The binder covered a patch of β-strands and adjoining loops on a phage tail terminator-like protein from Pseudomonas, where exposed hydrophobic side chains lay among charged and polar ones.

Target sequence: MSELFNVRAALRQRLLQVAGLPTGHAWENEGYDPTPGTPWLKEKLMPASTTVASFGSNGASDGLLRDDGVWQITVFYPAGKGTKAAEQMASAICQAFRPGLSGFMTYGETTVVSRKAQAGPAMPEPDWYGIPISVTYYLHRPNS

Starting binder, a 63-residue minibinder: NHSSSSSIAGMSAAERRRAFREAERRARKLAKEEAKELGDDNEEAIEKFYQVLLRLYLKQLQQ

This is the structural model for those sequences.
């Protein structure tokens, strides 16, 4: 479905505008080997539901659909160096995806709307301190 | 209003104008609902939703 690619592209395009973003990028289903000591991130697109957003003159067939989902970014910083760098980056990402007028992201014919951006509990590992960020998004598309 | 076709290709000029006005009405209505859902019912938010949604309704008419 071209909407899934456009959704990921719109979200990724916004993420790459965040100042100071980790330079290591583990895009979903692409190979990536983290360099020790170098901050990195991964992302995962999780579509959730499709509903009828509006009816048209001929019922649902002339209306719009609404797709809802979650895009999860996890940032990883070297373990044992405190929490500040990771926390500041998580906050910057949440700000980049905050709901409101700034939460509209367009790629091709698709406009993705950010509904919520929230950091989750830290995920410490032997070499990495990770913070997941969940972006709850939706978009509309023709039911044709 | 009734229509014998859901696409522009089968419409008279008058039917096209009515279809476009209906698309505008639907987009405006949904835009107000979406802006309210986000808790942001000012005119700037409604207009941004309206432009996005109107394009989708018009694309549907052209298919």
């Amino acid at each position: 479905m071209s909407e899934l690619f456009n959704v990921r592209a719109a979200l990724r395009q916004r993420l790459l505008q965040v100042a100071g973003l980790p330079t290591g990028h583990a895009w979903e289903n692409e190979g990536y080997d983290p360099t020790p000591g170098t901050p990195w991130l991964k992302e995962k697109l999780m579509p959730a539901s499709t509903t009828v957003a509006s009816f048209g003159s001929n019922g649902a067939s002339d209306g719009l659909l609404r797709d809802d989902g979650v895009w999860q970014i996890t940032v990883f910083y070297p373990a044992g160096k405190g929490t500040k760098a990771a926390e500041q980056m998580a906050s910057a990402i949440c700000q980049a995806f905050r709901p409101g007028l700034s939460g509209f992201m367009t790629y091709g014919e698709t406009t993705v709307v950010s509904r919520k951006a929230q950091a989750g509990p830290a995920m410490p590992e032997p070499d990495w301190y990770g913070i997941p960020i969940s972006v709850t998004y939706y978009l509309h598309r023709p039911n044709s | 209003n009734h229509s014998s076709s859901s696409s522009i290709a089968g419409m008279s000029a008058a039917e096209r104008r009515r279809a476009f006005r209906e698309a505008e009405r639907r987009a405006r209505k949904l835009a107000k609902e979406e802006a309210k859902e986000l808790g942001d019912d000012n005119e700037e938010a409604i207009e941004k939703f309206y432009q996005v949604l109107l394009r989708l309704y018009l694309k549907q008419l052209q298919q």

All structures and changes in binding came from computation, and none was measured.

The starting design met this surface with two helices. Helix 1 made mostly polar contacts, including salt bridges from Glu34 and Glu37 to the target's Arg66. Helix 2 lay across the target's Leu64, Leu101, Phe104 and His140. Each round mutated the incumbent, the best design up to that point, and was compared with it.

Round 1 tried S6R, which ranked about level with the incumbent and was not kept. Ser6, in the binder's N-terminal loop, only grazed the target's Asn58 and Asp62. Arginine found no lasting partner, so its charge apparently added nothing.

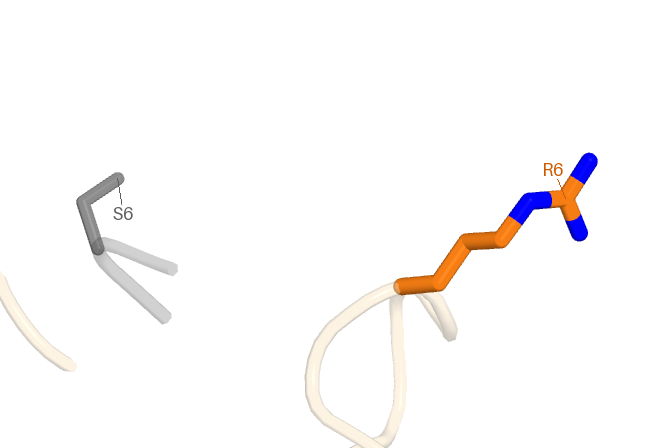
S6R, with the old binder overlaid on the new pose and no target residue near enough to draw; close-ups show old side chains in gray, new ones in orange and target residues in blue. The close-ups each come from a single predicted structure, whose polar contacts are dashed; some don't hold up in repeat predictions, and the text doesn't count them.

In round 2, E37W was computed to be strongly unfavorable. Glu37 on helix 1 had formed a salt bridge with the target's Arg66, and with tryptophan the binder could not be placed reliably. Losing the charge, adding a bulky ring, or both could have been responsible.

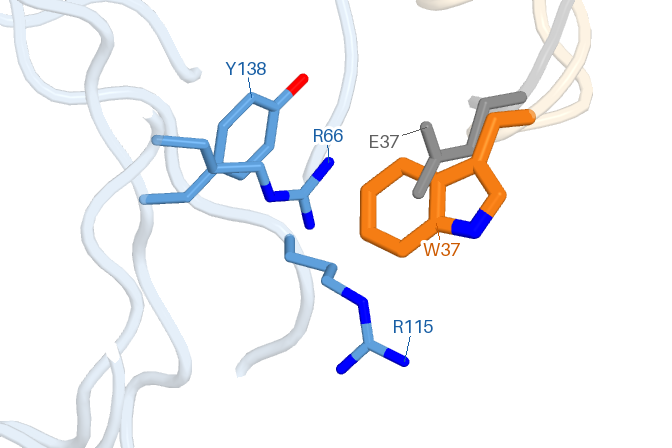
E37W beside the target's Arg66, Arg115 and Tyr138.

Q60I, in round 3, scored above the incumbent and replaced it. Gln60, late in helix 2, had rested against the target's Asp62 and Pro142 and hydrogen-bonded to the backbone of Gly63. Isoleucine gave up that bond but touched the same residues, while the binder's Glu34 settled against the target's Tyr138. A branched hydrocarbon probably suited the nonpolar proline ring better than an amide did.

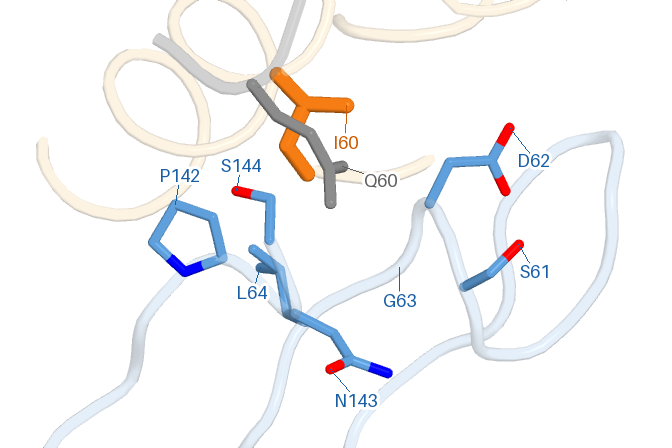
Q60I among the target's Asp62, Gly63, Leu64 and Pro142.

Round 4 introduced L56F, which ranked far lower. Leu56 on helix 2 had nestled against the target's Leu64 and His140, whereas the phenylalanine variant had no dependable binding geometry. The site may have been too tight for a rigid ring.

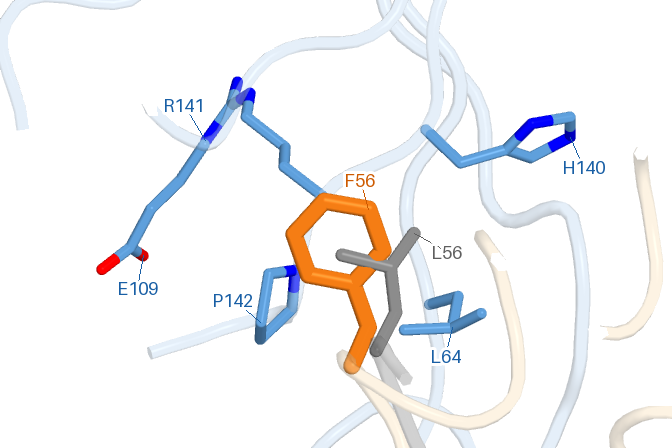
L56F near the target's Leu64, His140 and Pro142.

With L53F in round 5, predicted binding was essentially unchanged, and the incumbent stayed. Both side chains lay against the target's His140 from helix 2. Elsewhere, the binder's Arg26 exchanged the target's Gly56 and Ser57 for the backbone of Asp62, and the binder's Glu34 lost its hydrogen bond to the target's Tyr138. Position 53 seemed to have room for a ring without profiting from it.

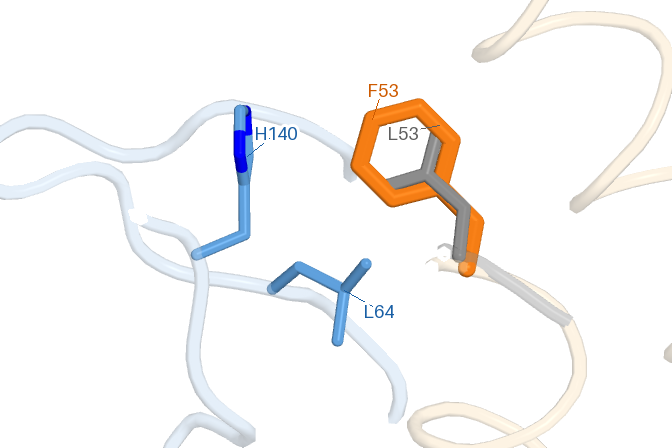
L53F with the target's Leu64 and His140.

Round 6 combined E22R/E44K, a pair computed to be favorable and carried forward. Glu22 on helix 1 had lacked a stable partner, but arginine hydrogen-bonded to the target's Ser57 and formed a salt bridge with Asp62. On helix 2, Lys44 leaned on the target's Leu101 just as glutamate had.

The binder's Arg26 also moved, leaving the target's Gly56 and Ser57 to hydrogen-bond with Ser54 and the backbones of Phe55 and Asp62. The binder's Glu34 lost its packing against the target's Tyr138. Placing a positive charge by an acidic loop was a plausible source of the gain, although neither mutation was tested alone.

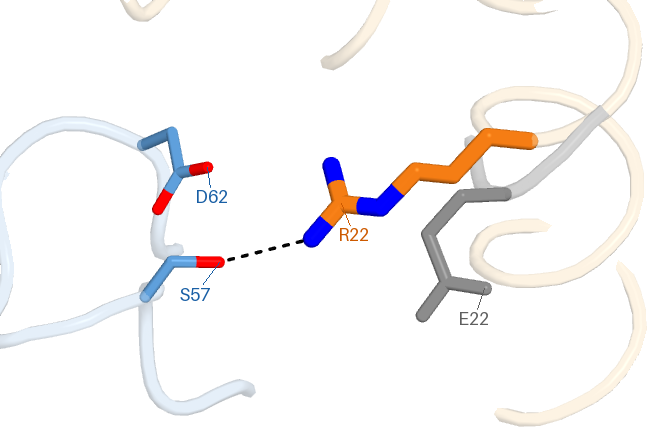
E22R with the target's Ser57 and Asp62.

A45V, in round 7, was expected to give a stronger binder and joined the incumbent. Ala45 on helix 2 had hardly reached the target's Leu101, while valine made full contact. Its extra methyl groups likely filled a small gap beside that hydrophobic side chain.

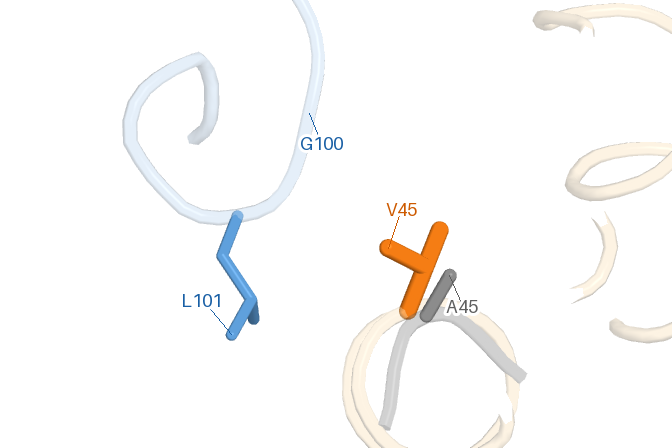
A45V next to the target's Gly100 and Leu101.

The round 8 variant, E34P/L53G, scored far below the incumbent. The binder's Glu34 had paired with the target's Arg66 and hydrogen-bonded to Tyr138 and His140, and the binder's Leu53 had also touched that histidine. No credible complex emerged. Besides removing these contacts, proline and glycine both tend to destabilize helices, so the fold itself may have suffered.

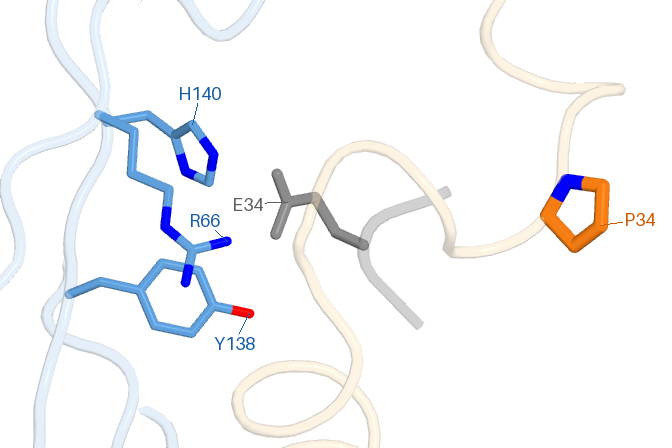
E34P, overlaid on the earlier pose, with the target's Arg66, Tyr138 and His140.

Round 9 tested L30A/K59Q, which was computed to be highly unfavorable. Leu30 on helix 1 had covered the target's Ala53, and Lys59 on helix 2 had formed a salt bridge with the target's Glu109. The variant's placement was uncertain. It had shed both hydrophobic bulk and a charge, and their effects could not be separated.

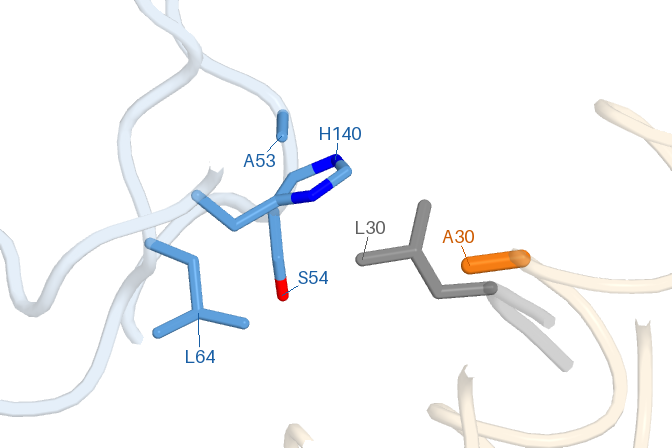
L30A, overlaid on the earlier pose, near the target's Ala53, Ser54 and Leu64.

R26Q/R55A ranked much lower in round 10. Arg26 on helix 1 had held the target's Ser54, Phe55 and Asp62 through hydrogen bonds and a salt bridge to the aspartate, while Arg55 on helix 2 had lain along the target's Glu109. The variant could not be positioned with confidence, perhaps because both mutations took positive charge away from acidic partners.

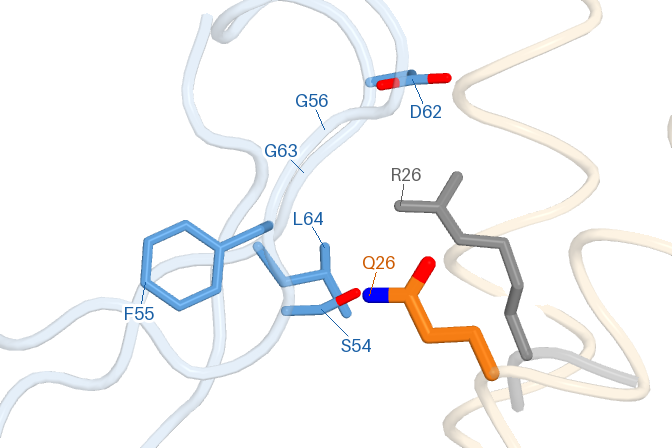
R26Q, overlaid on the earlier pose, with the target's Ser54, Phe55 and Asp62.

In round 11, F20Y was expected to make a far weaker binder. Phe20 on helix 1 had no persistent contact with the target, yet adding a hydroxyl left the model without a reliable complex. The interface contacts did not explain this.

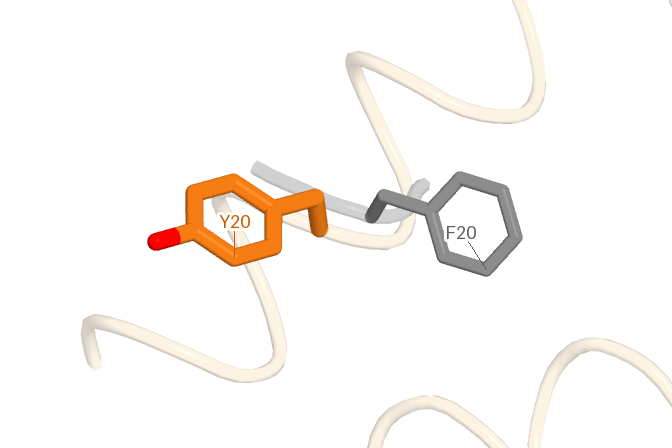
F20Y, overlaid on the earlier pose, with no target residue close enough to draw.

Round 12 brought R22Q/E34Y, which scored below the incumbent. The binder's Gln22 kept the hydrogen bond to the target's Ser57 but lost the salt bridge to Asp62. Tyr34 still engaged the target's His140, without the glutamate's links to Arg66 and Tyr138. The binder's Arg26 also lost backbone hydrogen bonds, and small packing gains elsewhere apparently could not offset the missing polar contacts.

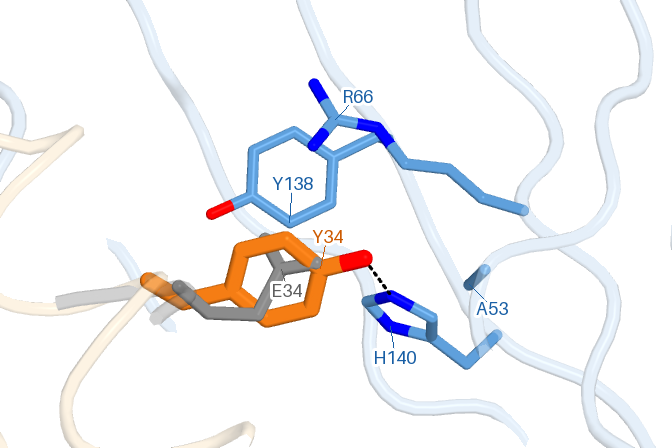
E34Y amid the target's Ala53, Arg66, Tyr138 and His140.

L56M, in round 13, was computed to be unfavorable. Methionine retained leucine's contacts with the target's Leu64 and His140, and the binder's Lys59 newly touched the target's Pro142, so lost contacts did not account for the result. Together with round 4, it suggested that leucine's compact, branched shape fitted better than either a flexible chain or a ring.

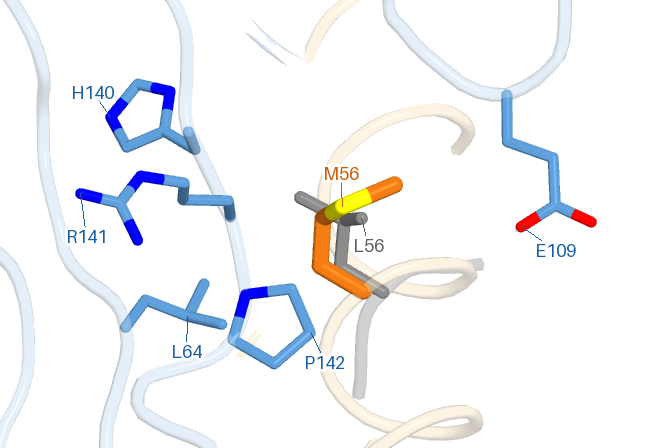
L56M beside the target's Leu64, His140 and Pro142.

For round 14, E37K/L38Y ranked far below the incumbent. On helix 1, Glu37 had paired with the target's Arg66 and Leu38 had rested against its Arg115. The variant had no trustworthy placement. Lysine would put like charges together, consistent with round 2 in suggesting that position 37 needed its acid, although the larger tyrosine could also have contributed.

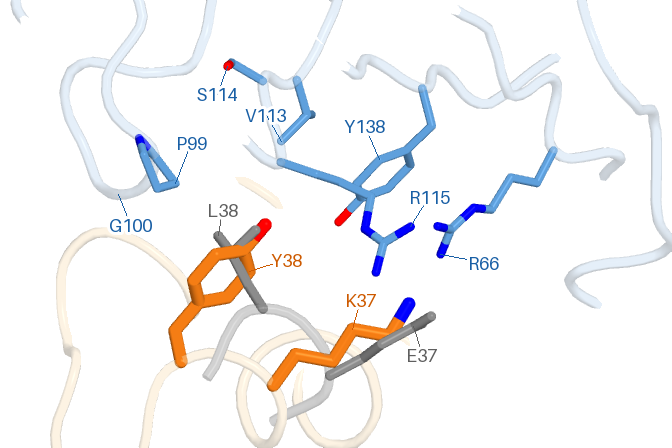
E37K/L38Y, overlaid on the earlier pose, near the target's Arg66, Arg115 and Tyr138.

Round 15 paired E34Y/K48Q, and the result was expected to be a weaker binder. Tyr34 touched the target's Arg66 and hydrogen-bonded to His140, but the salt bridge and the bond to Tyr138 were gone. Gln48 on helix 2 kept the target's Phe104 while losing Leu101. The binder's Arg22 also let go of the target's Ser57 and Asp62. Both Tyr34 variants thus fell short, which hinted at a preference for glutamate, though each carried another mutation.

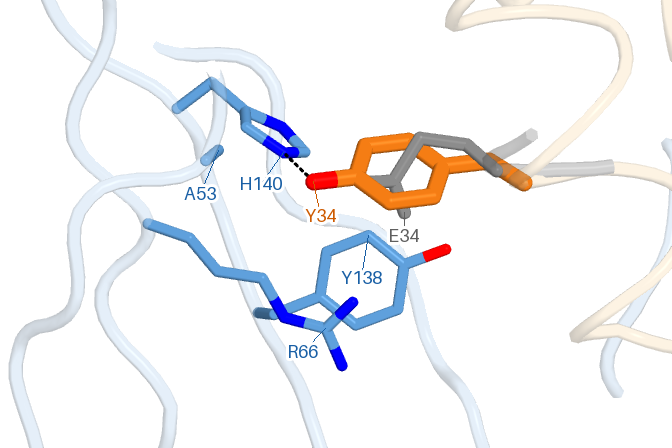
E34Y with the target's Arg66, Tyr138 and His140.

In round 16, E34D/Y57F scored far below the incumbent and yielded no convincing complex. Aspartate kept the charge of the binder's Glu34 but may have been too short to reach the target's Arg66, Tyr138 and His140. On helix 2, Tyr57 had touched the target's Leu64 and hydrogen-bonded to Ser54, a bond that phenylalanine cannot make. Either change could have mattered.

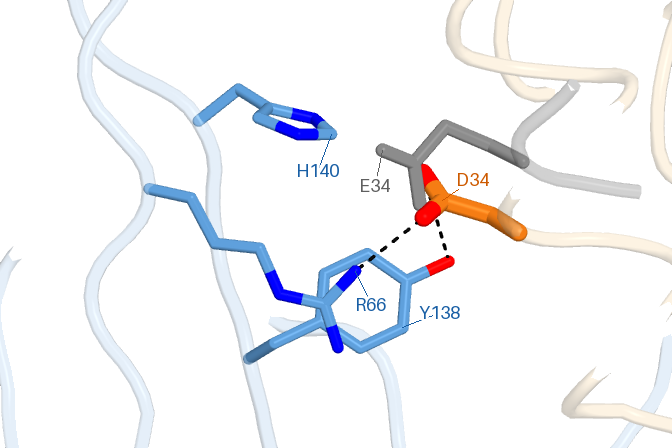
E34D, overlaid views aside, shown with the target's Arg66, Tyr138 and His140.

The best design was the incumbent from round 7, carrying E22R/E44K/A45V/Q60I. It ranked far higher than the starting design, and its interface was predicted with confidence.

Final sequence: NHSSSSSIAGMSAAERRRAFRRAERRARKLAKEEAKELGDDNEKVIEKFYQVLLRLYLKILQQ

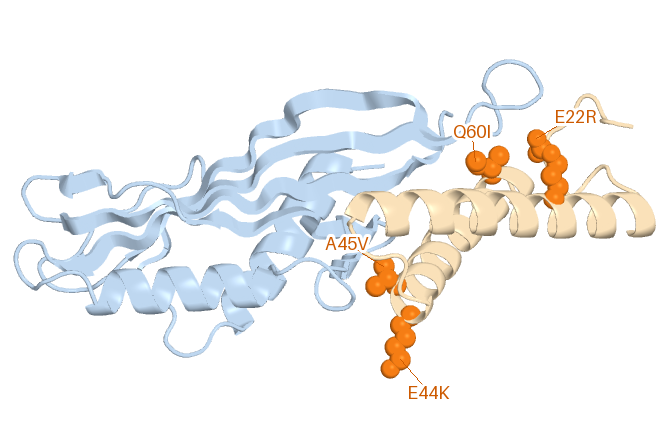
The final complex, with the target in pale blue, the binder in pale orange and the side chains that differ from the start as orange spheres.

The predictions favored a binder with hydrophobic contacts along helix 2 and matched charges around them. Single mutations supported valine at binder position 45 against the target's Leu101, isoleucine at 60 against Pro142, and leucine at 56 against Leu64 and His140. Position 53 accepted leucine or phenylalanine.

The favored polar arrangement put glutamates at binder positions 34 and 37 by the target's Arg66, arginines at 22 and 26 by Asp62, and basic residues at 55 and 59 by Glu109. The best design also retained its own Leu30, Leu38, Lys48 and Tyr57. Apart from Glu37, these preferences rested on paired mutations and were less certain. The predictions argued against removing or reversing those charges, putting phenylalanine or methionine at 56, introducing proline and glycine into the helices, and replacing the binder's Phe20 with tyrosine, even though it lay away from the interface.